Mutational analysis of a minibinder against a DUF4440 domain protein

The target is a DUF4440 domain-containing protein from Gemmatimonadota.

Target sequence: MRALMMASIALTVVAGPLLGQSEALAEAGEVARDAWQRQATAVMMEQATRGIRVQLPGADPSAALSRKQGAALLTEYLSGAVEVETTVRTARVVAAGRGYVELRRRYRVAGTEEIRTETILLGYREEGDRWVLAELRITRN

Starting binder sequence: DLALLNAAKSPGPNPEWIIYLFDRLAQSLDPDDPLAKEVRAVLAQFLALTDDDGDDEDLYRRYYRRFRRYYRRYRRLRRRRRRRR

Co-folded model of the target and the binder:
Amino acid sequence: MRALMMASIALTVVAGPLLGQSEALAEAGEVARDAWQRQATAVMMEQATRGIRVQLPGADPSAALSRKQGAALLTEYLSGAVEVETTVRTARVVAAGRGYVELRRRYRVAGTEEIRTETILLGYREEGDRWVLAELRITRN
Amino acid sequence: DLALLNAAKSPGPNPEWIIYLFDRLAQSLDPDDPLAKEVRAVLAQFLALTDDDGDDEDLYRRYYRRFRRYYRRYRRLRRRRRRRR
């Protein structure tokens, strides 16, 4: 009886903190989704840790970047695109303080009717009571 | 599973990328499948070894290679299921 009760209590305690982390991560993901929809690169980088790594399609991961450097890199990348729709595909807490958000981005190539879709992977770590963005990776198809 | 296929082809390992790859692979499998159990165990090992204090690219490359081996087993499993239909 004591072992069963302890196992039940331990399971409940672990589940409770993870549920709160999941809600907070979903909120961080929505902030990111909105920023990506508006091409608000400074807002995107407000979530970021100093030393964020960014990987654009077809490139190696960047060196560690300041928030300002990351915003500048993404502004250049996003030039020539008209945003159509960005949605959260998933937000998952994998372990305490470790999680990710996938965004699905649809945009039109400016001056054309061509619509493209890409996945934005946002790698998060919890620092203090906040989820901070540590890695951003963009893949096409 | 187009997203997982594209993820498996992408260059460069990072710790957040490794976590993503293993988690997405595990989610693509039957939870009771021995491969899914192995993938989750390896992900747990990786999480225990990683820390915000350092950047261990050799560790990330080693786990990316492990992911690639599991991904190939996953691909073979999917082909067998299709053939049965």

All structures and outcomes described here are computational predictions, and none is a laboratory measurement.

Mutant 1. In the binder mutation set A7M+S10Q+D51A, only S10 originally reaches the target, grazing its R137 and T139. Relative to the starting sequence, predicted binding improves, and this mutant becomes the parent sequence. M7 lies against target L121, R137 and T139, while Q10 makes backbone-mediated hydrogen bonds with R137 and I138. Added nonpolar contact and polar pairing probably help, although the contributions cannot be separated.

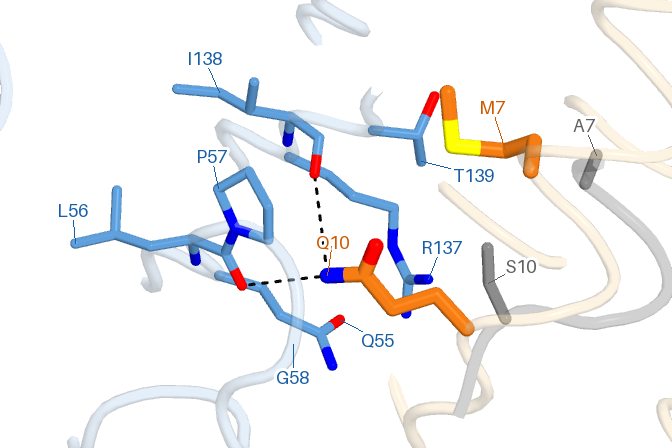
A7M and S10Q near target Q55, R137, I138 and T139, with old side chains gray, new ones orange and target residues blue. Only one of the repeated predictions is pictured each time, with dashes for its possible hydrogen bonds; some don't hold up in repeat predictions, and the text doesn't count them.

Mutant 2. A3S+Y20E alters a marginal contact with target R89 and a tyrosine that rests on target Y100, E102 and L121, hydrogen-bonding to E102. On this prediction, binding would be much weaker. No reliable complex emerges. A plausible cause is that E20 both removes the ring and brings a negative charge toward E102.

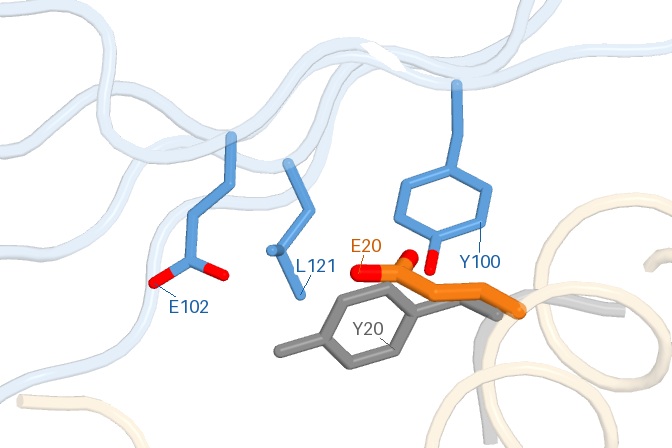
Y20E with target Y100, E102 and L121.

Mutant 3. D1M+W17T+Y64D replaces two noncontacting residues and W17, which leans on target R137 and makes a backbone hydrogen bond to E135. Binding would probably be about the same, and the parent sequence is retained. T17 preserves both interactions and adds a hydrogen bond to E135, suggesting that the large indole is dispensable.

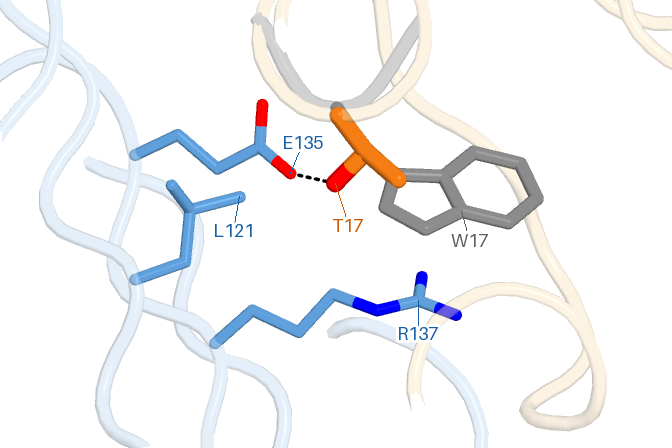
W17T with target L121, E135 and R137.

Mutant 4. M7N+P11Y changes the methionine covering target L121, R137 and T139 and a proline whose backbone bonds to target Q55. Relative to the parent sequence, modelled binding deteriorates. N7 makes no lasting contact, while Y11 meets target D60 and P61. The short, polar asparagine probably cannot replace the packing of methionine.

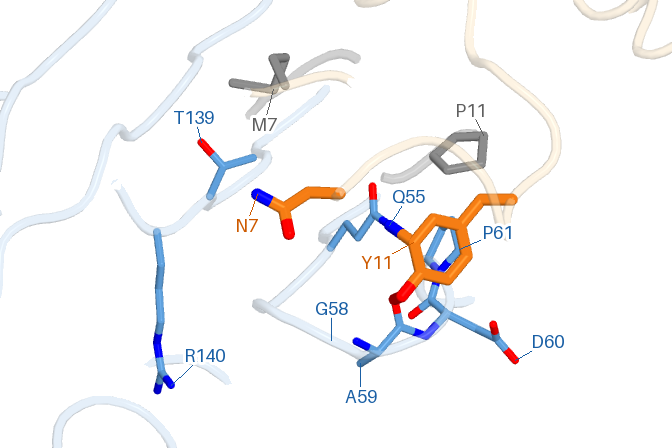
M7N+P11Y near target Q55, D60, P61 and T139, with the old binder superposed on the new pose.

Mutant 5. A3E+Y20H+A51V changes the tyrosine on target Y100, E102 and L121, plus alanines skimming target R89 and R98. The prediction is for much weaker binding. H20 keeps the partners of tyrosine, and E3 pairs with R89 but approaches the like-charged target E102. Binder M7 loses target R137 and T139, so a disturbed first helix may contribute, as may the smaller ring.

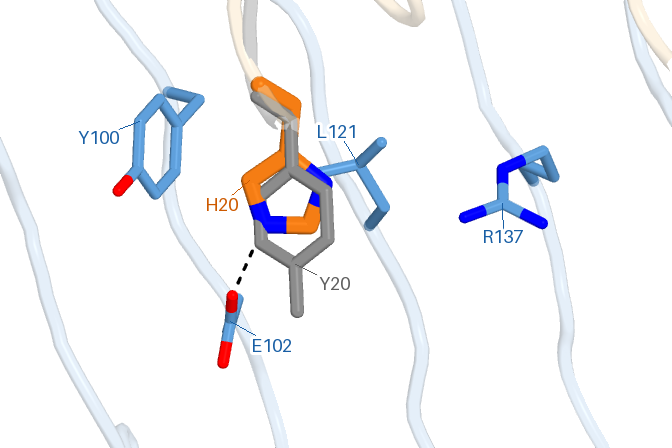
Y20H with target Y100, E102, L121 and R137.

Mutant 6. M7W+G12Y+I19W enlarges the methionine on target L121, R137 and T139, a glycine close to target P61 and R137, and an isoleucine on target V94. Binding would probably be severely compromised. W7 retains its partners and W19 gains some, but binder W17 loses its backbone bond to target E135. The combined bulk may unseat the binder.

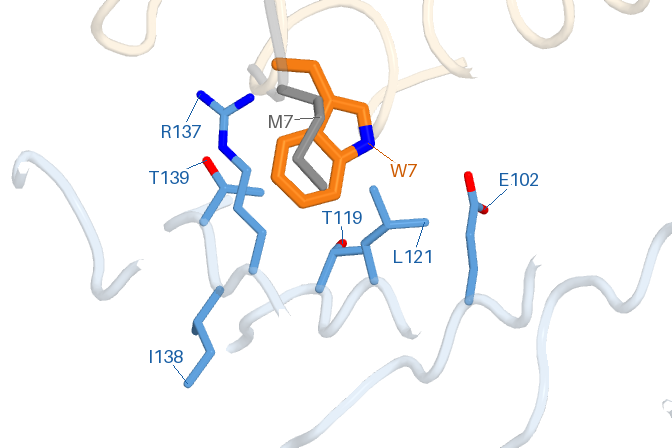
M7W with target L121, R137 and T139.

Mutant 7. A3Q+L47F alters the alanine near target R89 and a third-helix leucine against target A95 and R98. Computed binding deteriorates. F47 additionally reaches target V94, but binder L43 loses that residue and binder M7 loses target L121 and R137. The larger ring may displace neighbouring contacts, though a role for Q3 is not excluded.

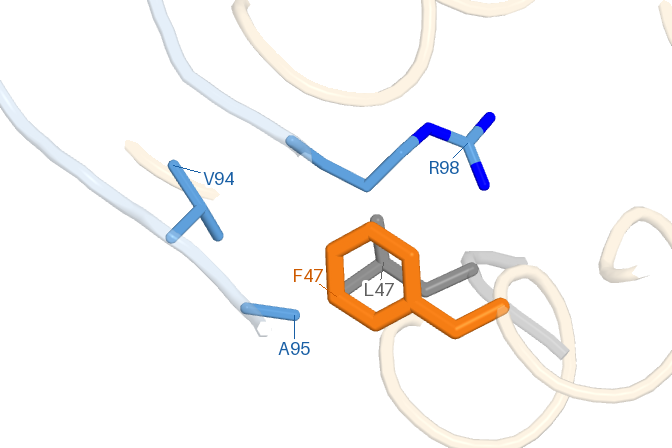
L47F with target V94, A95 and R98.

Mutant 8. N14G+W17T replaces two residues hydrogen-bonded to target E135, with W17 also touching R137. On this prediction, binding would be stronger, and the mutant becomes the parent sequence. Binder G14, T17 and E16 all make backbone bonds to E135, and T17 also reaches target L121. Because W17T accompanies no gain in mutant 3, the flexible glycine, alone or with threonine, may let the loop fit this strand better.

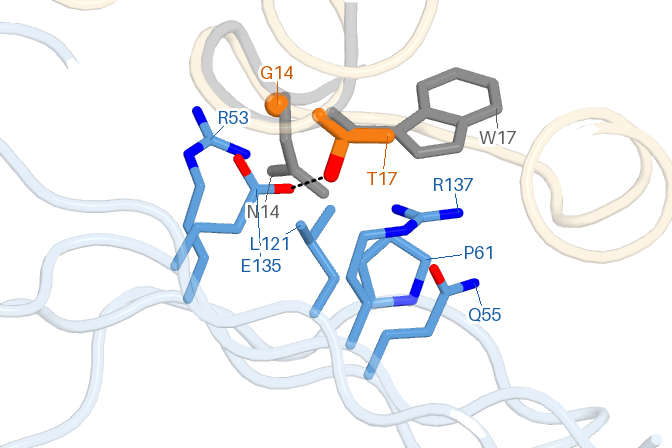
N14G+W17T with target L121, E135 and R137.

Mutant 9. M7Q+G12V+E16R changes the methionine on target L121, R137 and T139, the glycine near target P61, and a glutamate salt-bridged to target R125. Binding would probably be greatly compromised. The binder cannot be placed with confidence. Charge reversal beside R125, a more polar residue 7 and a crowded loop are all possible causes.

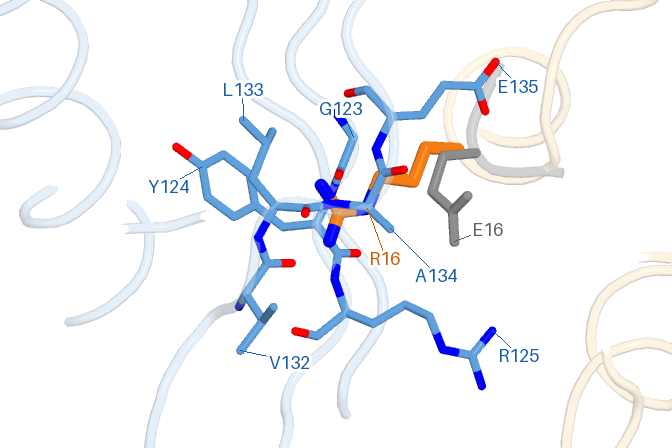
E16R near target G123, R125 and E135, with the mutant superposed on the earlier pose.

Mutant 10. L5E+L49E places charges at two helical positions with no stable target contact. Predicted binding persists essentially unchanged, and the mutations are not kept. Neither glutamate engages the target, which probably explains the tolerance.

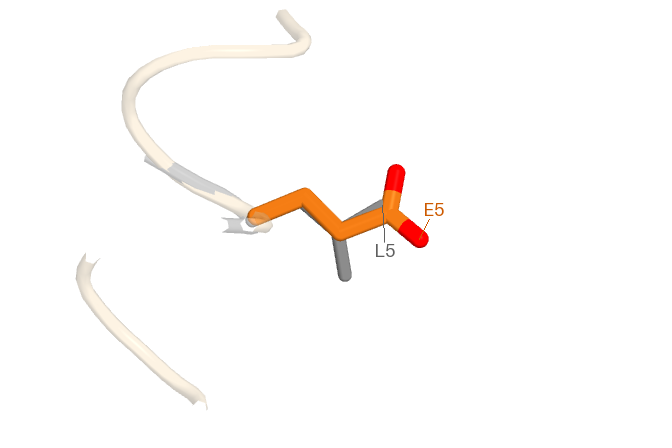
L5E, with no target residue near enough to draw.

Mutant 11. A3V+P13A changes residues that only brush the target, A3 at R89, E102 and T119, and P13 at E135 and R137. Binding is predicted to be little different, so the parent sequence stands. V3 settles against T119, while binder M7 and Q10 lose some contacts, and these effects may cancel.

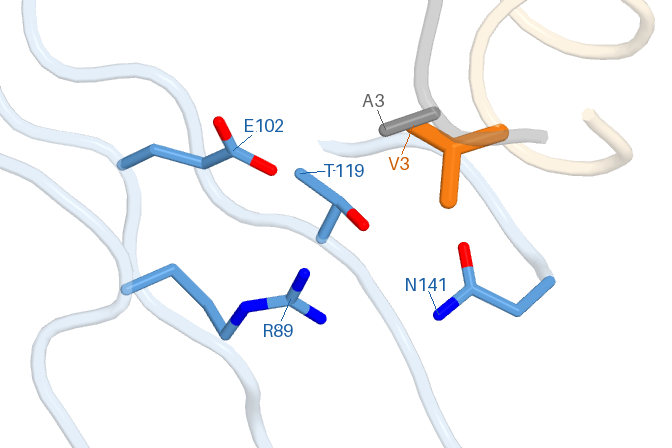
A3V with target R89, E102, T119 and N141.

Mutant 12. P15I+D23I+A51W replaces a proline on target R53, an alanine near target R98, and an aspartate that salt-bridges target R92 and hydrogen-bonds to Y100. Binding would probably be severely impaired. No dependable bound arrangement is found. Isoleucine cannot supply the polar bonds of D23, but either accompanying mutation could also be responsible.

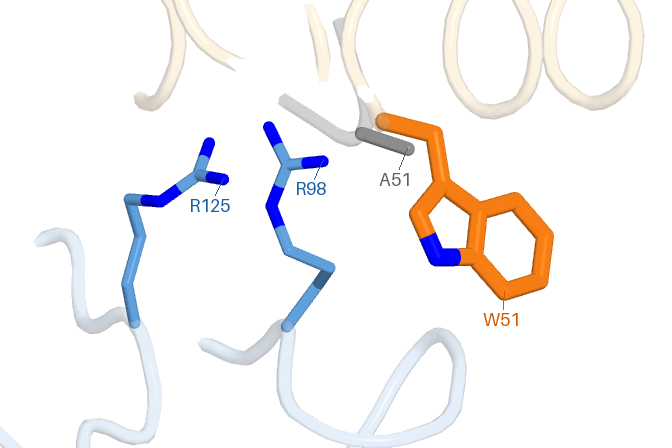
A51W near target R98 and R125, with the mutant superposed on the earlier pose.

Mutant 13. D52E+Y64D+R82G alters one loop position and two in the fourth helix, all lacking persistent target contact. Predicted binding improves, and this becomes the parent sequence. E52 only grazes target R125 and the other two remain unengaged, so the contacts do not explain the gain.

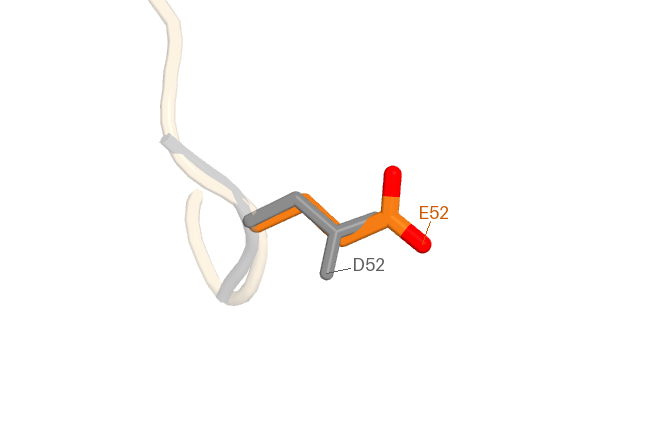
D52E, with no target residue near enough to draw.

Mutant 14. E16I+R24M removes a glutamate against target G123, R125 and E135 and an arginine salt-bridged to target E102. On this prediction, binding would be weaker. I16 spreads onto target Y100, L121 and R137, but M24 cannot form the bridge, and binder Q10 and G14 lose backbone bonds to R137 and E135. The added packing apparently fails to offset these polar losses.

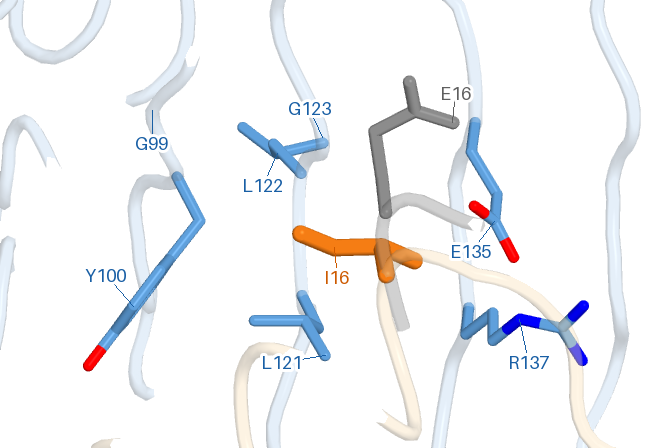
E16I with target Y100, L121, G123, E135 and R137.

Mutant 15. P15I+D55E changes a proline now lightly touching target R53, R98 and E135, and an aspartate paired with R53. Binding would probably be greatly compromised. E55 switches to target R125, binder E57 also loses R53, and I15 remains peripheral. Both mutants containing P15I fare very poorly, suggesting that proline shapes the start of the second helix, although neither isolates it.

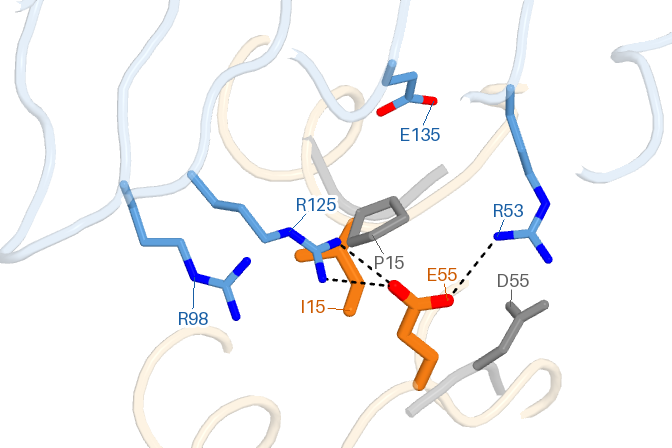
P15I+D55E with target R53, R98, R125 and E135.

Mutant 16. Q27Y+L43V+E57D alters a glutamine hydrogen-bonded to target R92 and Y100, a leucine on target V94, and a glutamate paired with target R53. Modelled binding deteriorates. D57 preserves the salt bridge, but Y27 rests on R92 without either hydrogen bond and V43 scarcely reaches V94. Either loss could account for the decline.

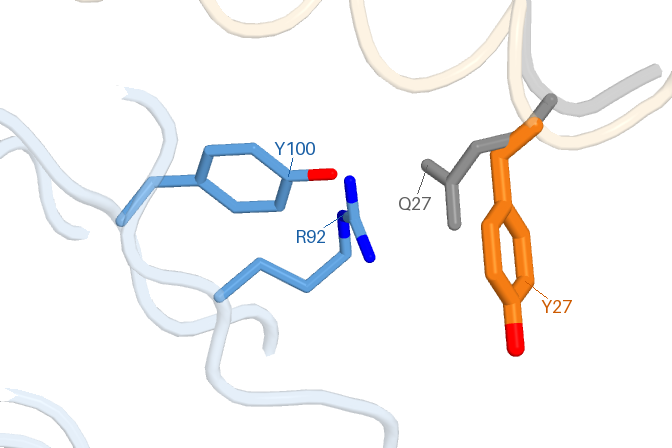
Q27Y with target R92 and Y100.

Mutant 17. P11N+Y20W+A51E replaces the tyrosine on target Y100, E102 and L121 and two backbone-bonding residues, P11 (to target Q55 and R137) and A51 (to target R125). The prediction is for weaker binding. All three positions keep their contacts, but binder Q10 and Q27 lose hydrogen bonds to target R137 and R92, respectively. The cost may therefore be indirect, perhaps a shift around the larger ring or altered loop.

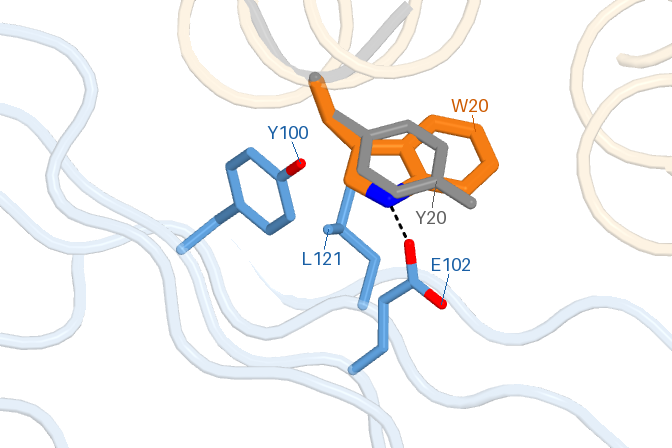
Y20W with target Y100, E102 and L121.

Mutant 18. L2Y+E52M+D55G changes two residues in slight contact with target N141 and R125, and the aspartate bridged to target R53. Binding would probably be largely unaffected, and the parent sequence is kept. None of the new residues holds a contact, while binder D1 gains a salt bridge with target R89. The D55 bridge thus appears dispensable or compensated.

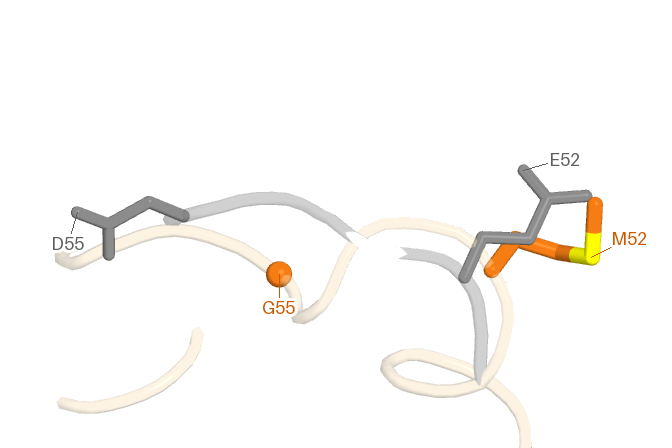
E52M and D55G, with the old binder superposed on the new pose and no target residue near enough to draw.

The best design overall is mutant 13, which carries A7M+S10Q+N14G+W17T+D51A+D52E+Y64D+R82G. Its interface is modelled with confidence, and its predicted binding is far better than that of the starting sequence.

Final binder sequence: DLALLNMAKQPGPGPETIIYLFDRLAQSLDPDDPLAKEVRAVLAQFLALTAEDGDDEDLYRRYDRRFRRYYRRYRRLRRRRGRRR

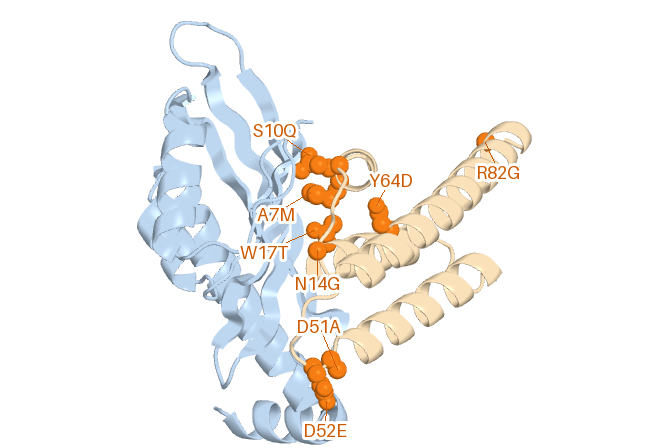
The final complex, with the target pale blue, the binder pale orange and side chains that differ from the start as orange spheres.

The predictions favor a binder whose residues 10 to 17 make backbone hydrogen bonds along target E135 and R137, with Q10, glycines at 12 and 14, P15 and a compact T17. Beside this segment, they favor a flexible nonpolar M7 over target L121, R137 and T139. On the second helix, the preferred side chains are an acidic E16 near target R125, Y20 on target Y100, E102 and L121, a basic R24 opposite E102, and polar D23 and Q27 bonding to target R92 and Y100. Aliphatic binder residues I19, L43 and L47 cover target V94, A95 and R98.

The predictions disfavor mutants that put polar residues at binder position 7, replace P15 or Y20, remove the charge pairs of the second helix, or add aromatic bulk at 12, 19 or 47, whereas peripheral positions such as 5 and 49 tolerate change. Because every mutant combines mutations, these preferences for single positions remain inferences.